Refining a nanobody against an anti-sigma factor antagonist

The target was a bacterial anti-sigma factor antagonist. Its site was a largely helical face with neighbouring loops, combining hydrophobic side chains with an arginine and a lysine. All structures and binding effects described here were computed, and none was measured.

Target sequence: MRIESENRSKAVLVHVIGRMDAVTAPEFDQVCTKLIADGAKNLVVDLGQMEYISSAGLRSILAAGKAVKSRGGDLLLCNMKGMVKEIFEISGFLSIFPLYPTADEALSHV

Starting nanobody: QVQLQESGGGLVQAGGSLRLSCAASGSSISGAQVGWYRQAPGKQREFVAISVGGEAWYAGSVKGRFTISRDNAKNTVYLQMNSLEPEDTAVYYCNVYKSGRQYWGQGTQVTVSA

A model of the two together, with the target as the first chain:
């Protein structure tokens, strides 16, 4: 798994590439914790290159969402497709976090 | 394979409480995401609560009234429902997500009378 982040004016864009499971989810946790500690208010999580997410990965997204919300911001999802989108729909995450077709569209709503 | 069986539903008056149980068999729910969903007549199934790895999240309409929990030793998921309202009337479904697979129970009816 690889994580790339980009500072934008009102949010940090976080690209998650590959598989997010019990082995790799701690890296996502550490990245999000540091971004929030460094002042990120909103997170836009790009899932367009995600191949797989486990329950450990879903826990990490919930935790990041709670952390951002506790500081008055939001976690937004974008670019989700295929099996990953189905997992998020069935797991109830699209009732919790807004989903946008593209990163630019998600960023316009922060 | 995980098989899920809900219980504890029934008829209760408004303001009352119920505790739903979801017994899992075939595999452990330890480390899995577990959740509760509900479907009212004529409506789509909606999210109620999820729990994974010590985190929990609730639908806004039930936050503060409902509590999801689990007992990994008993392989059982619970939903404590307090301060029930007629709009909570629905079939409640247990869900487990584990190893890339979704598992659903058959549902238990909860009816809240005014």
């Amino acid at each position: 798994m690889r994580i790339e982040s980009e500072n934008r004016s009102k949010a940090v864009l976080v690209h998650v590439i590959g598989r997010m499971d019990a082995v790799t989810a701690p890296e996502f946790d550490q990245v999000c914790t540091k971004l929030i500690a460094d002042g990120a208010k909103n997170l836009v999580v790009d899932l367009g290159q995600m191949e797989y997410i486990s329950s450990a990965g879903l826990r990490s997204i919930l935790a990041a969402g709670k952390a951002v919300k506790s500081r008055g911001g939001d976690l937004l999802l974008c670019n989700m497709k295929g099996m990953v989108k189905e997992i998020f729909e069935i797991s109830g995450f699209l009732s919790i976090f807004p989903l946008y077709p593209t990163a630019d569209e998600a960023l316009s709503h922060v | 394979q995980v098989q899920l069986q809900e219980s504890g539903g029934g008829l209760v008056q408004a303001g009352g409480s119920l505790r739903l149980s979801c017994a899992a068999s075939g595999s452990s729910i330890s480390g899995a995401q577990v959740g509760w969903y509900r479907q009212a007549p004529g409506k789509q199934r909606e999210f109620v609560a999820i729990s994974v790895g010590g985190e929990a999240w609730y639908a806004g309409s039930v936050k503060g009234r409902f509590t999801i929990s689990r007992d990994n030793a008993k392989n059982t998921v619970y939903l404590q429902m307090n301060s029930l309202e007629p709009e909570d009337t629905a079939v409640y479904y247990c869900n487990v997500y584990k190893s890339g697979r979704q598992y659903w129970g058959q549902g238990t009816q909860v009816t809240v009378s005014a």

Residues are numbered sequentially along each chain, without an antibody numbering scheme. Each step mutated the current lead, initially the starting nanobody, and was compared with it.

The first step was V52L in CDR2, where valine lay against the target's Ser55 and Arg59. With this mutation, binding was predicted to go down sharply. No reliable binding arrangement emerged, which suggested too little room for the longer leucine.

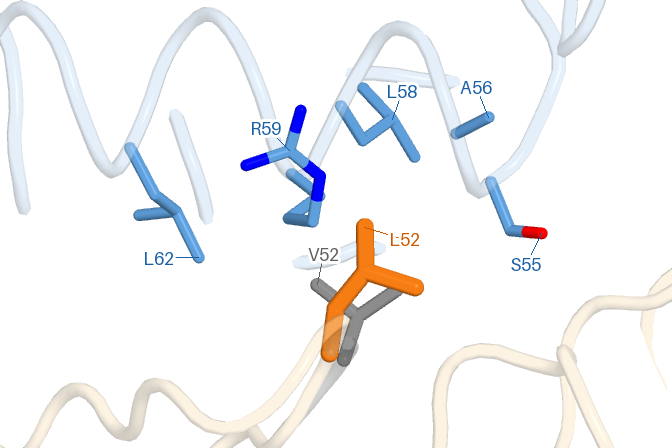
V52L overlaid on the lead's pose near target Ser55, Leu58, Arg59 and Leu62, with the old side chain gray, the new one orange and target residues blue. Dashes in these pictures mark polar contacts in a single prediction; the description keeps to bonds found in a majority of the models.

Q102R changed a CDR3 glutamine that rested on target Ile90. The predicted affinity fell. The variant could not be placed with confidence; a long, charged arginine may have been a poor neighbour for isoleucine.

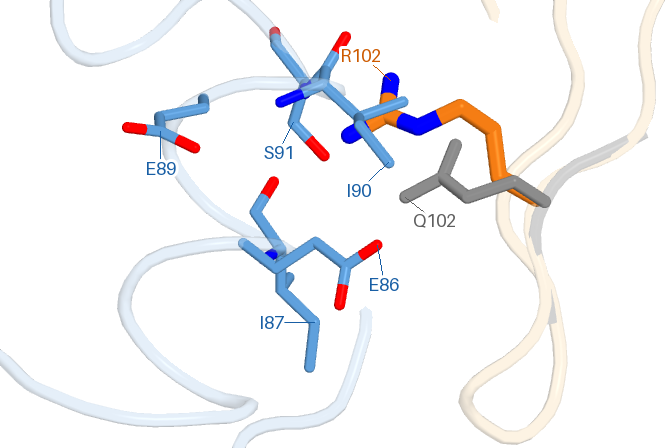
Q102R overlaid on the lead's pose near target Ile87, Ile90 and Ser91.

A56E altered a CDR2 alanine whose backbone hydrogen-bonded to target Lys66. The computed result was a gain in binding, and the variant became the current lead. The backbone bond persisted, and the binder's Glu55 gained a salt bridge to target Arg59, although its Ile50 left target Leu62. Extra negative charge plausibly suited this basic patch.

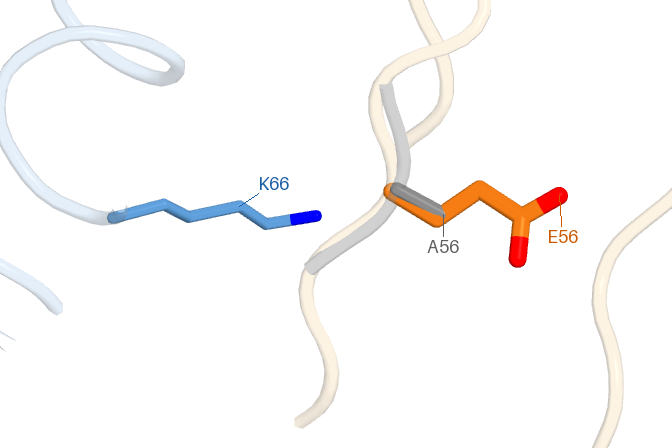
A56E beside target Lys66.

N95G removed a CDR3 side chain that only grazed target Ile90. With it installed, the nanobody was predicted to be a superior binder, and it was kept. Glycine made no steady contact, but the binder's Tyr37, Ile50 and Trp57 gained packing against target Ser91, Leu62 and Gly65, respectively. Its Gln33 and Tyr37 lost hydrogen bonds to the target backbone. Removing the asparagine may have let the surfaces settle differently.

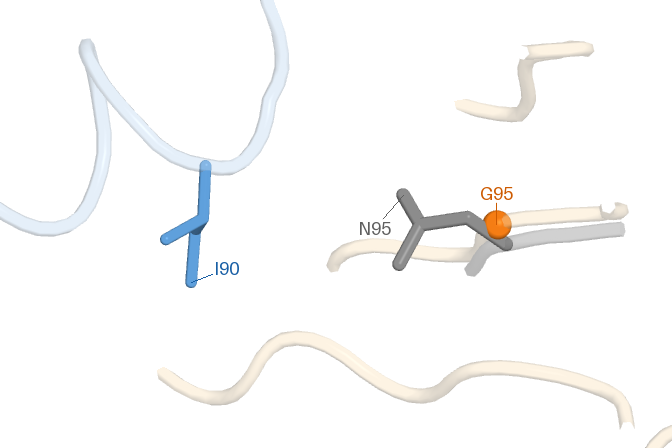
N95G near target Ile90.

G53L added a side chain in CDR2, where glycine had scarcely reached target Arg59. The modelled binder gripped the target better, and the mutation was carried forward. Leucine packed against target Ala56 and Arg59, while the binder's Trp57 lost touch with target Phe97. An arginine's stem is hydrocarbon, and covering it probably helped.

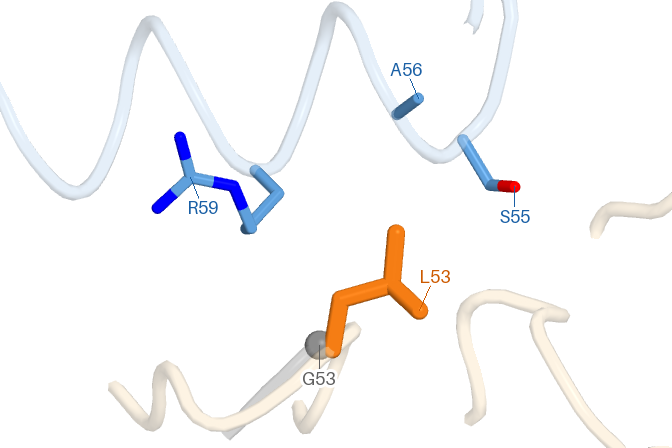
G53L with target Ser55, Ala56 and Arg59.

V52L was then tried in this lead, where valine still met target Ser55 and Arg59. Predicted binding dropped steeply. Leucine additionally reached target Leu58, but contacts shifted elsewhere, and the binder's Phe47 and Ile50 came away from target Ile96 and Phe93. The extra bulk seemed to disturb packing across the interface.

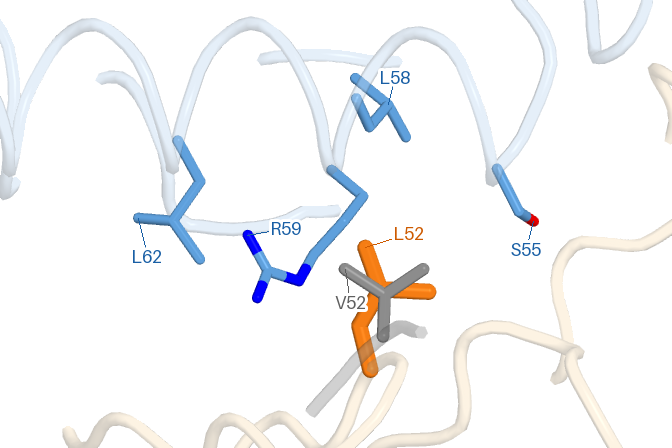
V52L with target Ser55, Leu58, Arg59 and Leu62.

W57Y replaced the CDR2 tryptophan lying across target Leu62, Gly65, Lys66 and Ile96. The computed affinity fell a long way. Tyrosine kept all of these contacts except Gly65. Glycine leaves a helix surface open to a broad, flat ring, and the smaller tyrosine presumably covered it less well.

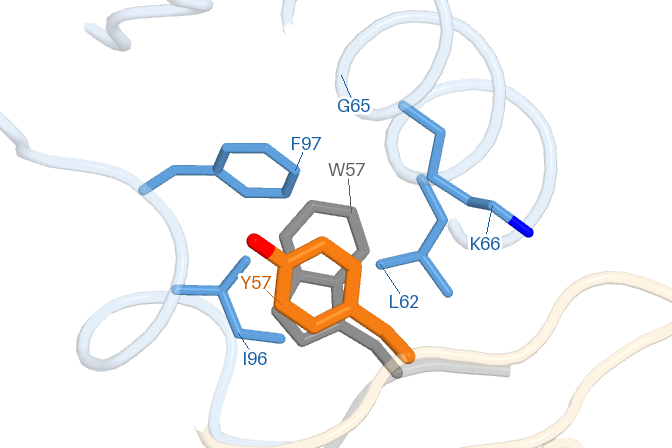
W57Y with target Leu62, Gly65, Lys66, Ile96 and Phe97.

E55V changed a CDR2 glutamate that touched target Leu62 and Ala63 and formed salt bridges with target Arg59 and Lys66. The prediction was a large loss of binding relative to the current lead. No dependable pose was found, perhaps because this version of the interface relied on those salt bridges.

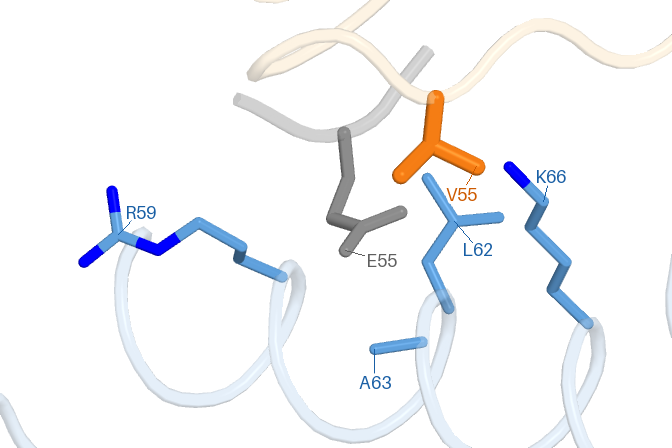
E55V with target Arg59, Leu62, Ala63 and Lys66.

Q102R was repeated in the current lead, whose glutamine still lay on target Ile90. The variant was predicted to be a much inferior binder. Its placement was again uncertain, consistent with arginine being ill suited to this hydrophobic contact.

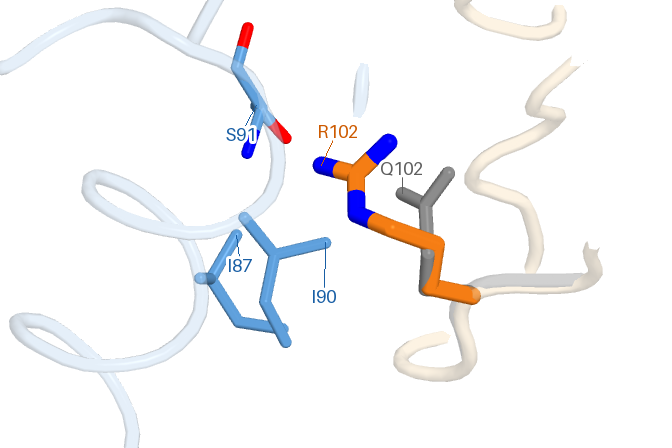
Q102R overlaid on the lead's pose near target Ile87, Ile90 and Ser91.

L53P exchanged the leucine covering target Ala56 and Arg59 for proline. The binder was expected to grip less well. Proline only brushed Arg59, and the binder's Glu55 lost its salt bridge to that residue. Like glycine, proline apparently lacked the reach of leucine.

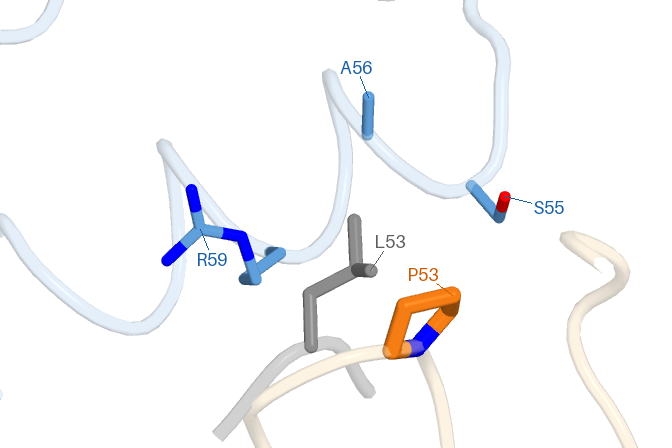
L53P with target Ser55, Ala56 and Arg59.

The next step combined V52L, at the contact with target Ser55 and Arg59, with Y58A, at a CDR2 tyrosine that had no steady target contact. Predicted binding went down heavily. Leucine met target Leu58 and Arg59, alanine made no lasting contact, and the binder's Phe47 and Ile50 again lost target Ile96 and Phe93. This resembled V52L alone, so little could be concluded about Y58A.

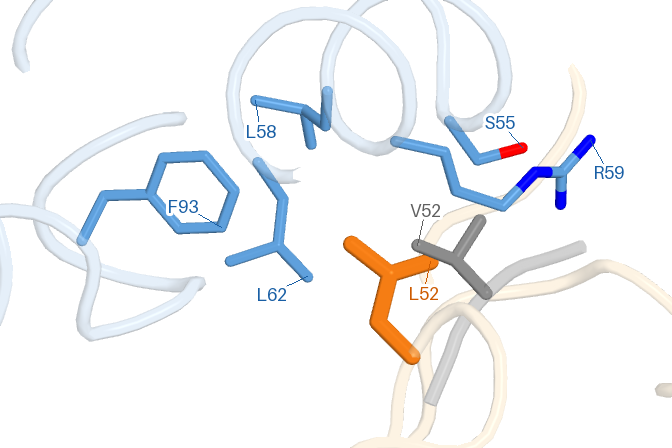
V52L with target Ser55, Leu58, Arg59, Leu62 and Phe93.

E55R reversed the charge of the glutamate bridging target Arg59 and Lys66. The predicted affinity plunged. The model offered no trustworthy pose, and repulsion among the three positive side chains was a likely cause.

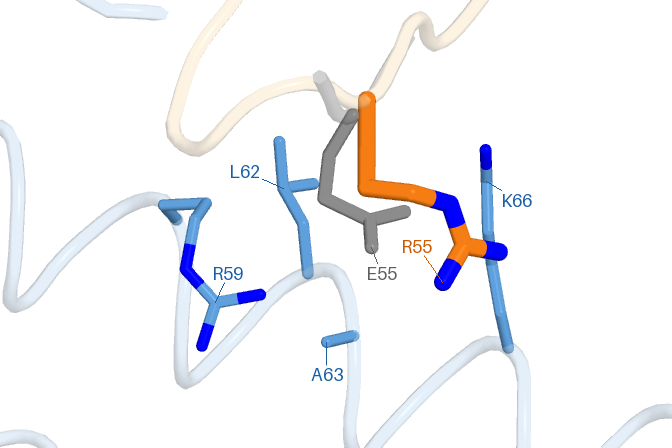
E55R overlaid on the lead's pose near target Arg59, Leu62, Ala63 and Lys66.

Q33L and I50M were made together. The CDR1 glutamine had hydrogen-bonded to target Ser91, and the CDR2 isoleucine had touched target Phe93. The computed result was a gain in binding, giving a new lead. Leucine packed on target Leu58 and Phe93, methionine spanned target Leu62, Phe93 and Ile96, and the binder's Trp57 regained target Phe97. The pair probably filled the hydrophobic centre of the site more completely, though neither mutation was tested alone.

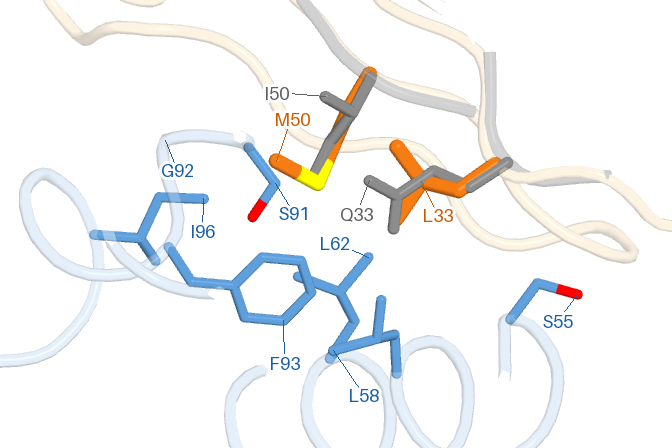
Q33L and I50M with target Leu58, Leu62, Ser91, Phe93 and Ile96.

E55V was revisited in this background, where glutamate still bridged target Arg59 and Lys66. This time the nanobody was predicted to be a superior binder, and it became the current lead. Valine packed against target Arg59, Leu62 and Lys66. Only Q33L and I50M distinguished this from the earlier attempt, so their fuller packing may have made the salt bridges dispensable and a nonpolar contact preferable.

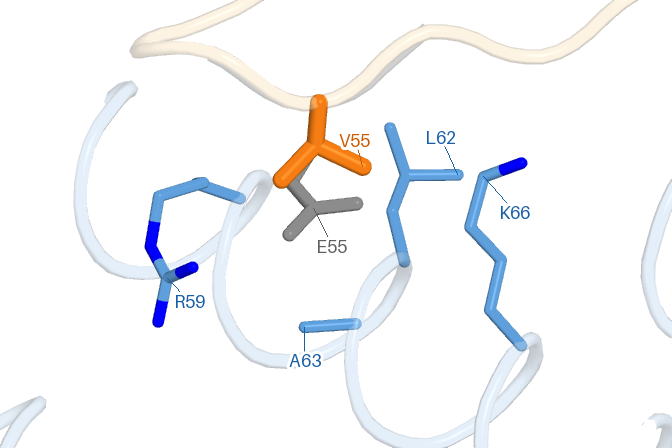
E55V with target Arg59, Leu62, Ala63 and Lys66.

V52L was also revisited, with valine still against target Ser55 and Arg59. The modelled grip was far weaker. Leucine reached target Leu58 while the binder's Leu33 lost it, and the binder's Tyr97 lost its contacts with target Ile53 and Ser54. Crowding again seemed the likeliest explanation.

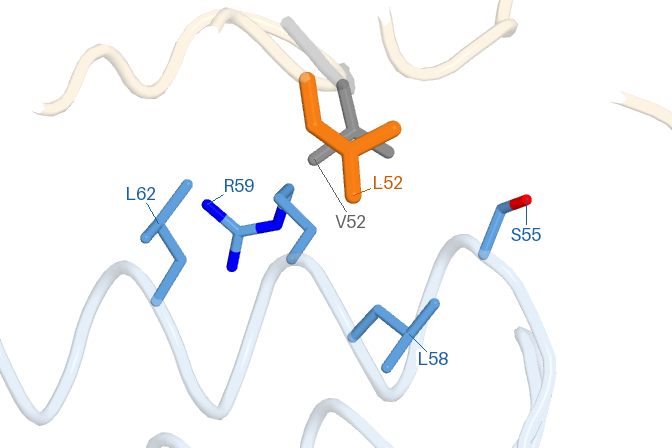
V52L with target Ser55, Leu58, Arg59 and Leu62.

E56D and Y97W followed as a pair. The glutamate's backbone had bonded to target Lys66, while the CDR3 tyrosine had hydrogen-bonded to the backbone of target Ile53 and touched target Ser54, Ser55, Leu58 and Ile87. Binding was predicted to go down. Aspartate kept the Lys66 bond. Tryptophan lost the Ile53 bond and spread onto target Ile90 and Ser91, while the binder's Tyr37 lost Ser91 and its Val55 lost Lys66. The larger ring may have displaced Tyr37, but the two mutations could not be separated.

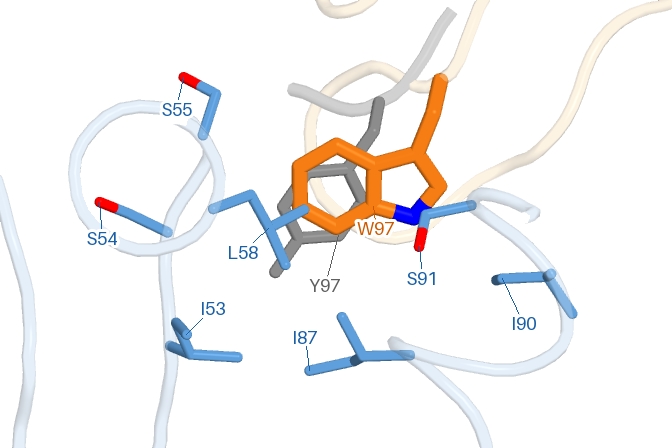
Y97W with target Ile53, Ser55, Leu58, Ile87, Ile90 and Ser91.

G31N and Y97N changed that same tyrosine and a CDR1 glycine whose backbone bonded to target Ser55. The predicted affinity stayed about where it was, and the lead was retained. The binder's Asn31 kept the backbone bond, whereas its Asn97 only skimmed target Ser55, Ile87 and Ile90. New contacts from the binder's Leu33, Phe47 and Leu53 may have compensated.

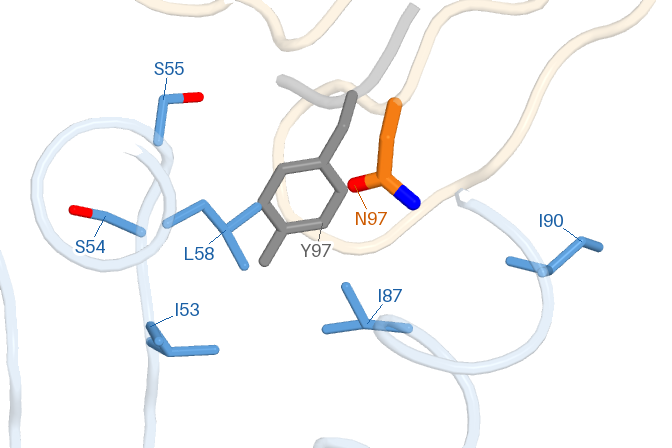
Y97N with target Ile53, Ser55, Leu58, Ile87 and Ile90.

Y97L replaced the tyrosine, with its bond to target Ile53 and its broad packing, on its own. Computed binding was roughly at parity with the current lead, which stayed in place. Leucine packed only on target Ile87, and the binder's Val55 lost target Lys66. The contacts did not explain the tie, but tyrosine evidently contributed less than its many neighbours implied.

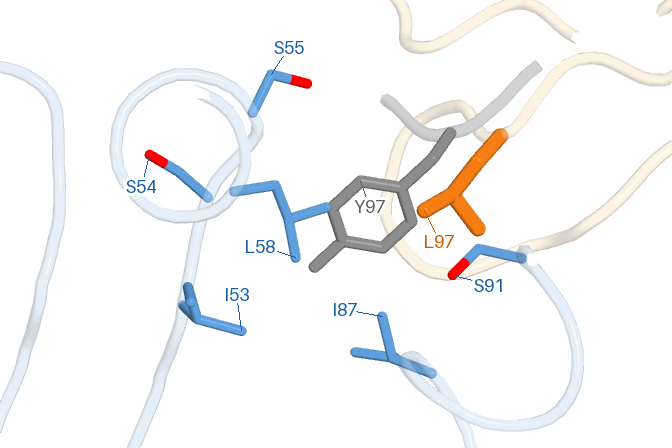
Y97L with target Ile53, Ser55, Leu58 and Ile87.

The best design overall carried Q33L, I50M, G53L, E55V, A56E and N95G. It was predicted to bind far better than the starting nanobody, with a confidently modelled interface.

Final nanobody: QVQLQESGGGLVQAGGSLRLSCAASGSSISGALVGWYRQAPGKQREFVAMSVLGVEWYAGSVKGRFTISRDNAKNTVYLQMNSLEPEDTAVYYCGVYKSGRQYWGQGTQVTVSA

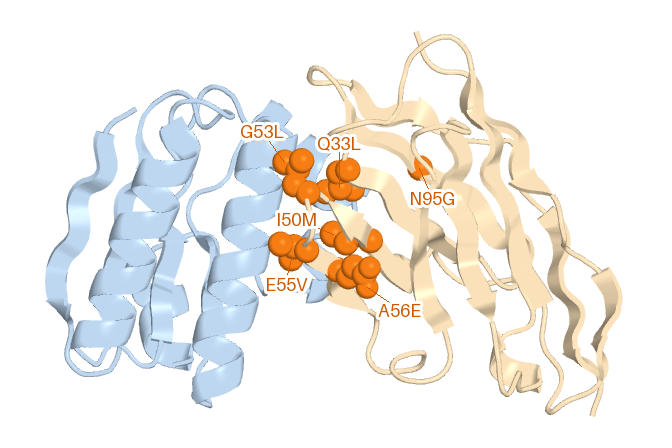
The final complex, with the target pale blue, the binder pale orange and side chains that differ from the start as orange spheres.

The predictions favored hydrophobic coverage of target Leu58, Leu62, Phe93 and Ile96, supplied by the binder's Leu33 and Met50 together and by the broad ring of its Trp57. Along the target's Arg59 and Lys66, they favored a compact valine at binder position 52, leucine at 53 and glutamate at 56. Valine was preferred at binder position 55 only once Leu33 and Met50 were present; before that, glutamate was. Glycine was favored over asparagine at binder position 95, and position 97 tolerated smaller side chains than tyrosine. The binder substitutions to avoid were leucine at 52, proline at 53, tyrosine at 57, arginine at 55 or 102, and aspartate at 56 combined with tryptophan at 97.